# Recognition of a helical surface on SmbP by a minibinder

The target was the metal-binding protein SmbP from Nitrospirota: MMKRKVSPKFFVFMLLGWLVMGTAPVHAASIKQIQEQGQAMVRDAEEMVMHGGMGDGRAILHHCAEVSRQAQAILKLLPAGNSQGREAAPHLEEAIKHCKRVEEMGDKVDPGASLNPAIKARAAAREAMKHLAAMKDDGT

The starting design was a 65-residue minibinder: DKDFKIELINTFKKGDLTIYEFLITDTKTGSSDNVFLYKKGDEIYPKAFRKEITKEQFKEMKKLI

The two are predicted to dock like this:
């Protein structure tokens, strides 16, 4: 998290410099942000399965909601024309799909039944992360 | 030569409890399932809320932890 320390007159000069730098490559920062969000998604997926293995169905539901939210956010951030991003997308969608199954089962089944879709969501999240981790700043 | 293959794929720690996650693969079909063992102090026991494991599988799992 970064604090912006700009006075009004310094802000004017920084705006002019920022406009010139606004043509600088953005893909490198965006790719790092995507990879960091992917790592957070995988961490939530691991917590989901750990708690599910302990029999905690409410923790499965909580972490699956987070995995789904993070996968959706990553899908919106993926750069067009990045081949690894395109390879990651179906796995992100698969993770979301399995987390929806967890949500649909949470009222009606014990944690043992919810664990199967949770494990599948984790597998999908891990597979997506392999592709996200391989994304390159290719300047396209 | 065995009907199954067992891999230790994760270890989780929560307080004095250690949870081992294994992948058991049926060598004939390639079908797999996730099974958990719990360790507290010197005691190791399976969690049976999903799938029963055989004595042979349990013995093999203990070799991996």
């Amino acid at each position: 998290m970064m604090k912006r320390k700009v006075s009004p007159k310094f802000f004017v000069f920084m705006l002019l410099g920022w406009l010139v730098m606004g043509t600088a490559p953005v893909h490198a920062a965006s790719i790092k942000q995507i990879q960091e969000q992917g790592q957070a998604m995988v961490r939530d997926a691991e917590e989901m399965v750990m708690h599910g293995g302990m029999g905690d169905g409410r923790a499965i539901l909580h972490h699956c909601a987070e995995v789904s939210r993070q996968a959706q956010a990553i899908l919106k951030l993926l750069p067009a024309g990045n081949s690894q991003g395109r390879e990651a997308a179906p796995h992100l969608e698969e993770a979301i799909k399995h987390c929806k199954r967890v949500e649909e089962m949470g009222d009606k089944v014990d944690p043992g039944a919810s664990l199967n879709p949770a494990i599948k969501a984790r597998a999908a999240a891990r597979e997506a992360m392999k592709h996200l981790a391989a994304m390159k700043d290719d300047g396209t | 030569d065995k009907d199954f293959k067992i891999e230790l794929i994760n270890t989780f720690k929560k307080g004095d409890l250690t949870i081992y996650e294994f992948l058991i693969t049926d060598t004939k079909t390639g079908s797999s399932d996730n099974v958990f063992l719990y360790k507290k102090g010197d005691e190791i026991y399976p969690k049976a809320f999903r799938k029963e494991i055989t004595k042979e599988q349990f013995k093999e799992m203990k070799k991996l932890i």

The binder's strands and one loop lay against two largely helical stretches of the target, Glu46 to Gly55 and Pro111 to Arg126. The site offered methionines, glycines with accessible backbone, aliphatic side chains and a few polar groups. All structures and all effects on binding were computed, not measured.

Each mutant was made from the current lead and compared with it. Residues belong to the binder unless assigned to the target.

## 1. Position 49

The first mutant had arginine in place of Phe49, which rested against target Gly53, Gly112 and Leu115. Predicted affinity was lower, and the starting design remained the lead. No reliable binding mode emerged, perhaps because a flexible, charged chain suited this patch less than a flat ring.

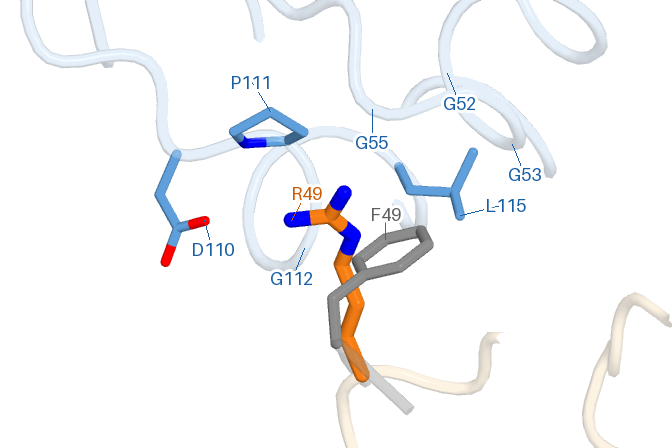
Arginine (orange) in place of Phe49 (gray), with target residues including Gly53, Gly112 and Leu115 in blue. The close-ups each come from a single predicted structure, whose polar contacts are dashed; the discussion ignores those that don't recur across predictions.

## 2. Positions 12, 19, 21 and 34

Tyrosine stood in place of Phe12, arginine in place of Ile19, and isoleucine in place of both Glu21 and Asn34. The originals met target Met50, Met54, Arg122 and Ile119, respectively. The mutant had lower predicted affinity and was dropped. Its placement was uncertain; losing the Glu21 salt bridge or putting charge beside methionine may have contributed.

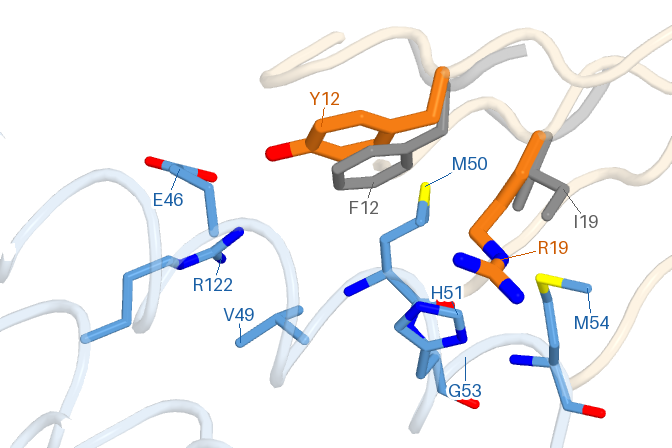
Tyrosine in place of Phe12 and arginine in place of Ile19, overlaid on the earlier pose near target Met50 and Met54.

## 3. Positions 14, 19 and 38

This mutant carried tyrosine in place of Lys14, leucine in place of Ile19 and glutamine in place of Tyr38. All three originals touched target Met54, and Tyr38 hydrogen-bonded to the backbone of target Gly53. Predicted affinity was far higher, making this the current lead.

Tyr14 covered target Met50, His51 and Met54, Leu19 met target Met50, Gly53 and Met54, and Gln38 only grazed the last. Broader nonpolar packing probably outweighed the losses, which included the hydrogen bonds of Tyr38 and Arg50.

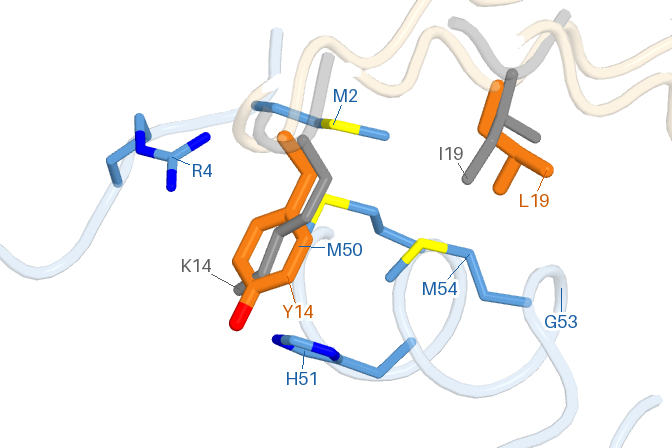
Tyrosine in place of Lys14 and leucine in place of Ile19, beside target Met50, His51 and Met54.

## 4. Positions 12, 13, 19 and 47

The replacements were methionine in place of Phe12, arginine in place of Lys13, serine in place of Leu19 and leucine in place of Lys47. Phe12 and Leu19 shared target Met50, while the lysines made little or no contact. Far lower predicted affinity ruled the set out. No dependable complex was modelled, plausibly because the nonpolar cover had thinned.

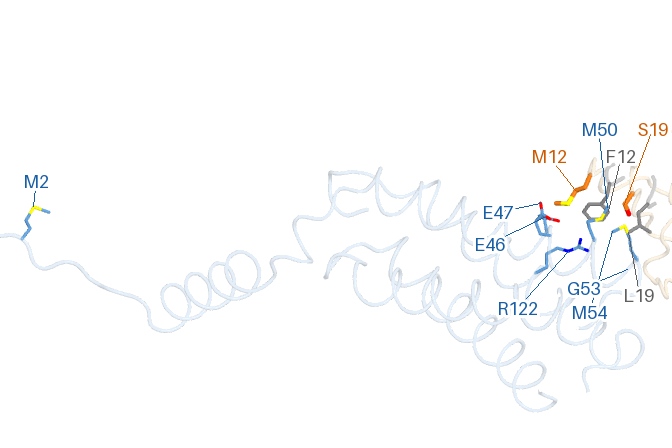
Methionine in place of Phe12 and serine in place of Leu19, near target Glu46, Met50 and Met54.

## 5. Position 36

Threonine was tried in place of Phe36, whose ring touched target Val49, Gly53 and Leu115. Predicted affinity was much lower, so phenylalanine stayed. The mutant found no clear position, and threonine was probably too short to bridge the two helical stretches.

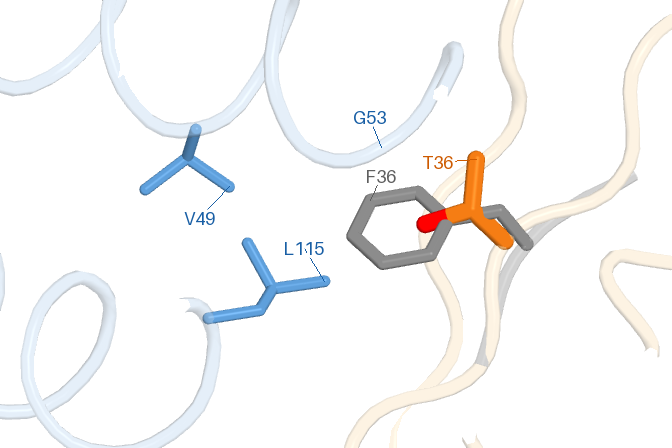
Threonine in place of Phe36, overlaid on the earlier pose with target Val49, Gly53 and Leu115.

## 6. Position 14

Isoleucine went in place of Tyr14, which spanned target Met50, His51 and Met54. With predicted affinity far lower, the lead was unchanged. Ile14 reached both methionines but missed the histidine, suggesting that the breadth of a ring mattered.

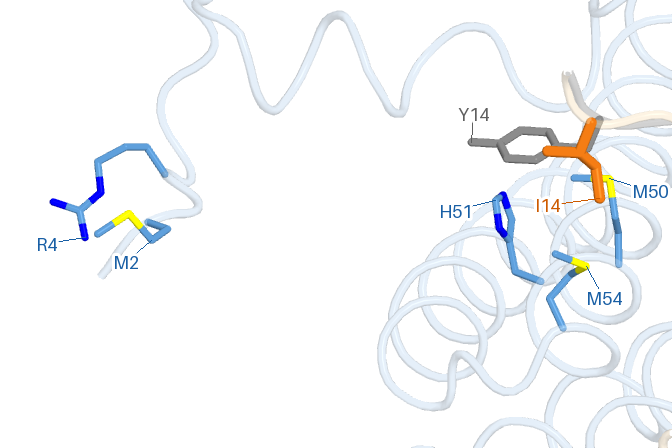
Isoleucine in place of Tyr14, beside target Met50, His51 and Met54.

## 7. Position 49

This mutant had tyrosine in place of Phe49, which by then lay on target Gly53, Gly55, Pro111 and Leu115. Higher predicted affinity made it the current lead. Tyr49 preserved that packing and hydrogen-bonded to the backbone of both glycines. Their lack of side chains likely gave the hydroxyl easy access.

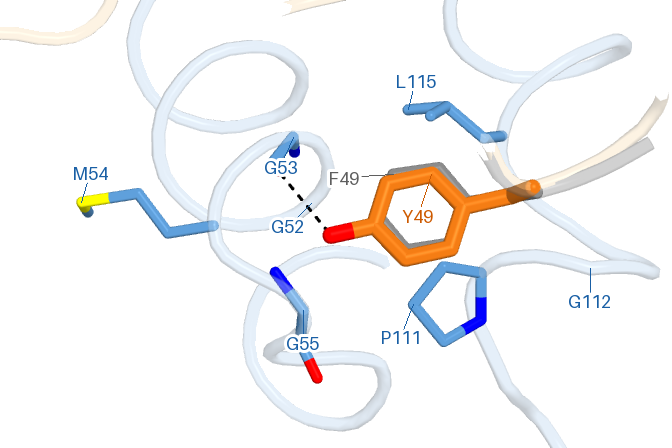
Tyrosine in place of Phe49, with target Gly53, Gly55, Pro111 and Leu115.

## 8. Positions 12, 14 and 49

Tyrosine in place of Phe12 accompanied phenylalanine in place of both Tyr14 and Tyr49. The first two originals touched target Met50, and the third bonded to the target's glycines. Predicted affinity came out far lower, and nothing was kept. No trustworthy pose showed whether adding a hydroxyl or removing one had done the harm.

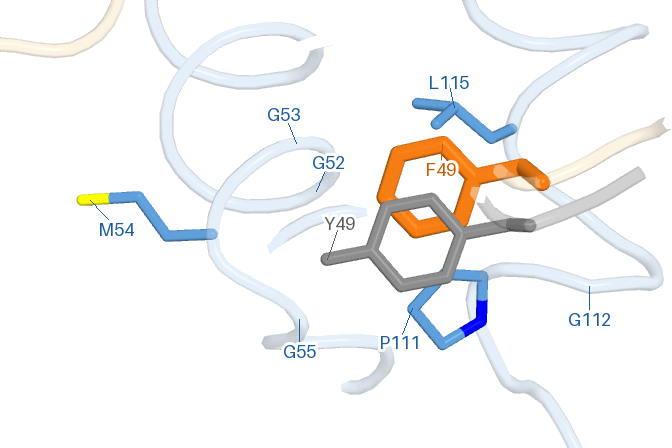
Phenylalanine in place of Tyr49, overlaid on the earlier pose near target Gly53 and Gly55.

## 9. Positions 17, 24 and 27

Isoleucine stood in place of Leu17, and leucine in place of both Ile24 and Thr27. Only Leu17 had reached the target, brushing its Met54. The mutant showed higher predicted affinity and became the current lead.

Ile17 settled against target Met54, Lys47 hydrogen-bonded to that residue's backbone, and Asn10 regained a starting hydrogen bond to target Glu46. Leu24 and Leu27 made no lasting contact. The binder may have seated better, though no single replacement could be credited.

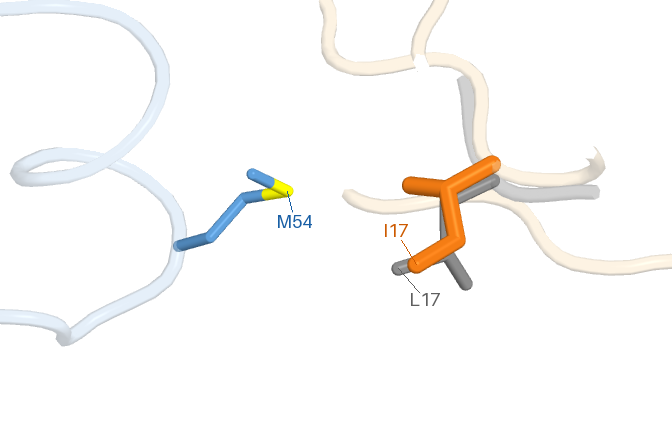
Isoleucine in place of Leu17, beside target Met54.

## 10. Position 10

Tyrosine was put in place of Asn10, the hydrogen-bond partner of target Glu46. Predicted affinity was far lower, and asparagine was retained. Tyr10 leaned on target Arg122 and Arg126, hydrogen-bonding to the latter, but both it and Phe12 lacked the earlier contacts with target Glu46. The bulky ring may have displaced the strand.

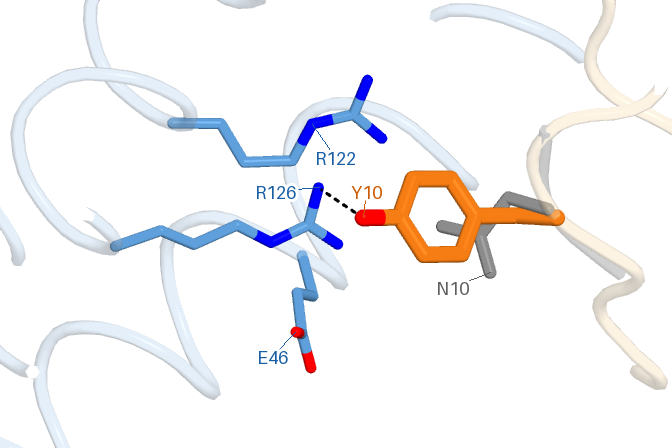
Tyrosine in place of Asn10, with target Glu46, Arg122 and Arg126.

## 11. Position 36

This mutant carried tryptophan in place of Phe36, the neighbour of target Val49, Gly53 and Leu115. It was discarded for much lower predicted affinity. Trp36 exchanged target Val49 for target Ile119, and Asn10 lost its hydrogen bond. The larger ring apparently fitted the space poorly.

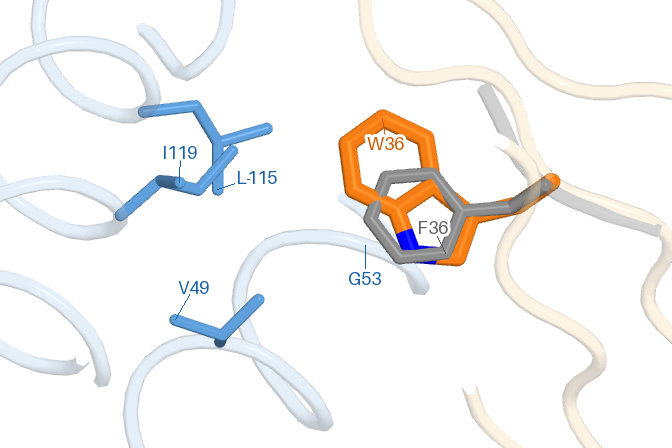
Tryptophan in place of Phe36, among target Val49, Gly53, Leu115 and Ile119.

## 12. Position 49

Alanine went in place of Tyr49, which engaged target Gly53, Gly55, Pro111 and Leu115. Predicted affinity was far lower, so tyrosine remained. Ala49 made no persistent contact, presumably because a methyl group supplied neither the reach nor the hydrogen bonds.

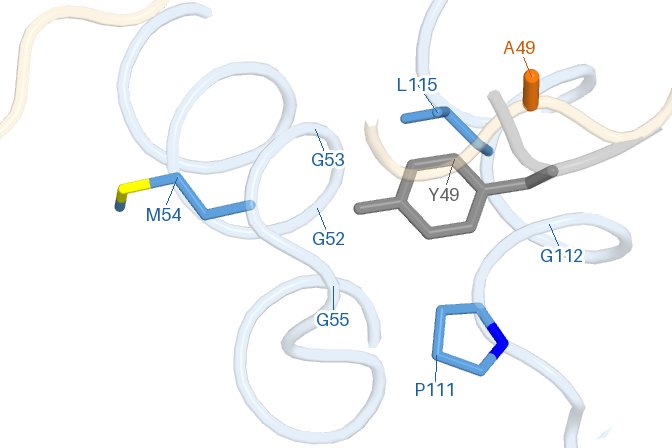
Alanine in place of Tyr49, with target Gly53, Gly55, Pro111 and Leu115.

## 13. Positions 10, 14 and 49

The replacements were tyrosine in place of Asn10, leucine in place of Tyr14 and serine in place of Tyr49. Their former partners included target Glu46, His51 and Gly55, respectively. Much lower predicted affinity left the lead intact. No convincing complex formed, consistent with the earlier costs of enlarging residue 10 or removing either ring.

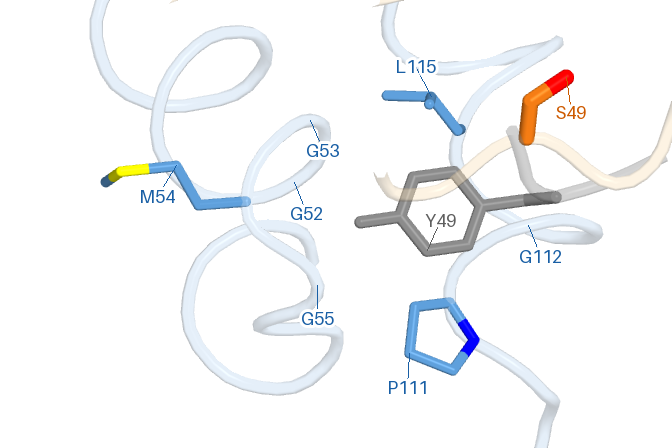
Serine in place of Tyr49, near target Gly53, Gly55 and Pro111.

## 14. Positions 14, 19, 45 and 49

This mutant combined serine in place of Tyr14, isoleucine in place of Leu19, glutamate in place of Tyr45 and phenylalanine in place of Tyr49. All but Tyr45 had contacted the target between its Met50 and Gly55. Predicted affinity proved far lower, and the set was dropped.

Ser14 and Glu45 had no stable partner, Ile19 kept only target Met54, and the hydrogen bonds from positions 47 and 49 disappeared. Several losses probably added up.

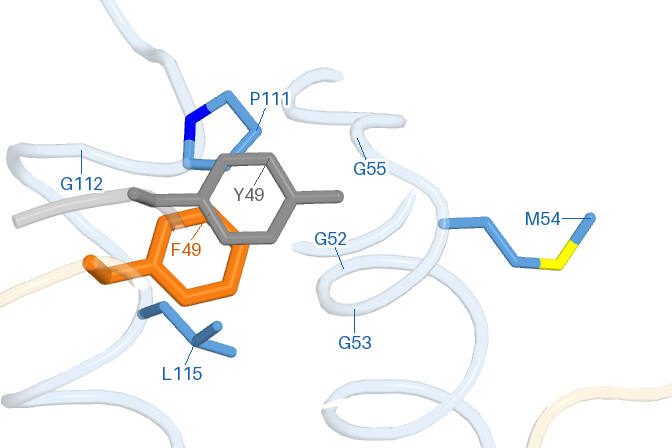
Phenylalanine in place of Tyr49, near target Gly53, Gly55 and Leu115.

## 15. Position 14

Phenylalanine was tried in place of Tyr14, which covered target Met50, His51 and Met54. Predicted affinity was essentially unchanged, and the lead kept tyrosine. Phe14 touched the same residues, implying that the ring mattered more than its hydroxyl.

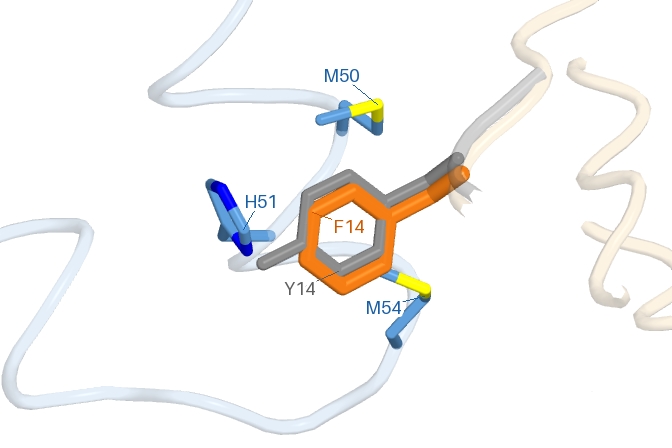
Phenylalanine in place of Tyr14, beside target Met50, His51 and Met54.

## 16. Positions 45, 50, 51 and 58

Isoleucine stood in place of both Tyr45 and Phe58, asparagine in place of Arg50, and valine in place of Lys51. Only Arg50 had a steady partner, target Asn116. Predicted affinity was higher, and all four replacements entered the current lead.

Asn50 hydrogen-bonded to target Asn116 and the backbone of target Gly112, while the others stayed off the interface. This mutant alone could not show whether those bonds caused the gain.

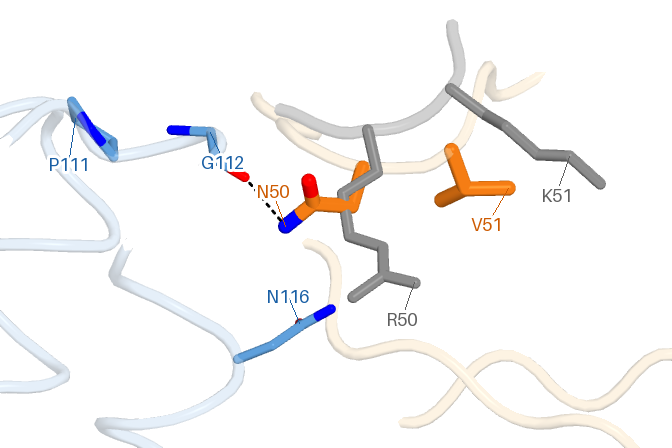
Asparagine in place of Arg50 and valine in place of Lys51, near target Pro111, Gly112 and Asn116.

## 17. Position 50

Arginine returned in place of Asn50, which bonded to target Gly112 and Asn116. Predicted affinity held about level, and asparagine stayed. Arg50 merely rested on target Asn116, so the hydrogen bonds seemed dispensable. The preceding gain may have come from the other replacements, for reasons the contacts did not reveal.

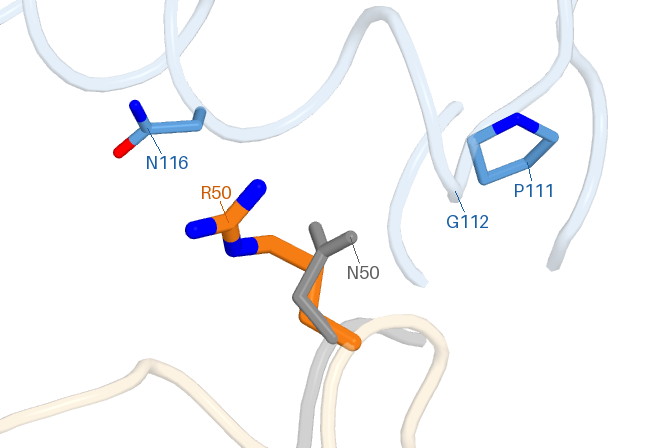
Arginine in place of Asn50, near target Pro111, Gly112 and Asn116.

## 18. Positions 10, 19 and 50

This mutant had glycine in place of both Asn10 and Asn50, and isoleucine in place of Leu19. Asn10 by then only skimmed target Glu46, Arg122 and Arg126; Asn50 bonded to target Gly112 and Asn116; and Leu19 met target Met50, Gly53 and Met54. Predicted affinity was lower, and the lead stood.

The new glycines made little or no contact, Ile19 reached only target Met54, and Phe12 left target Glu46. Reduced packing or a more flexible backbone could have been responsible.

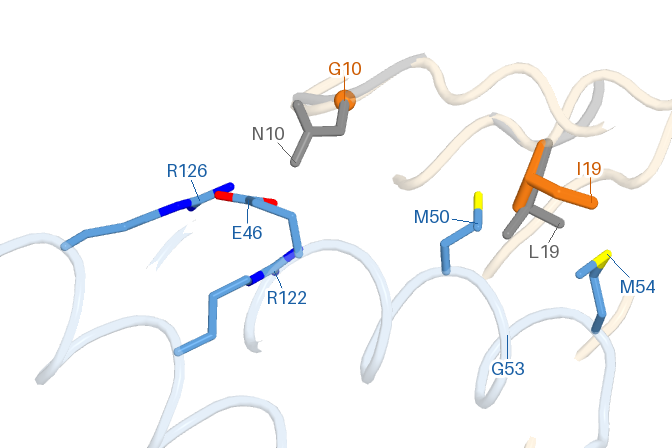
Isoleucine in place of Leu19 and glycine in place of Asn10, with target Glu46, Met50, Met54 and Arg122.

## What the target wants from a binder

The best design was mutant 16, which also carried the replacements of mutants 3, 7 and 9. Its predicted affinity was far higher than the starting design's, and its interface was modelled with confidence.

Final sequence: DKDFKIELINTFKYGDITLYEFLLTDLKTGSSDNVFLQKKGDEIIPKAYNVEITKEQIKEMKKLI

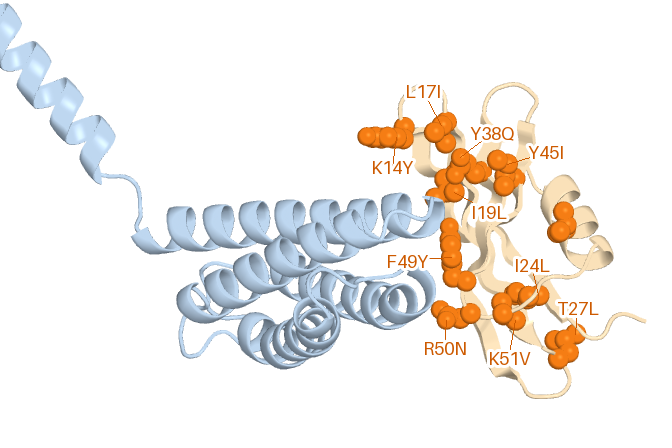
The final complex, with the target pale blue, the binder pale orange and side chains that differ from the start as orange spheres.

The predictions favored nonpolar cover over target Met50 and Met54, supplied by Phe12, Ile17, Leu19 and either tyrosine or phenylalanine at position 14. They preferred phenylalanine at position 36, bridging the helical stretches, and tyrosine at position 49, with its hydroxyl bonded to the target's glycine backbone. Around this core, Glu21 paired with target Arg122, Asn34 touched target Ile119 and Lys47 bonded to the backbone of target Met54, though none was tested alone. Position 50 accepted asparagine or arginine.

The predictions disfavored removing the ring at position 14, 36 or 49. Extra bulk also fared poorly as tryptophan at 36 or tyrosine at 10, each of which made new contacts at the expense of existing ones.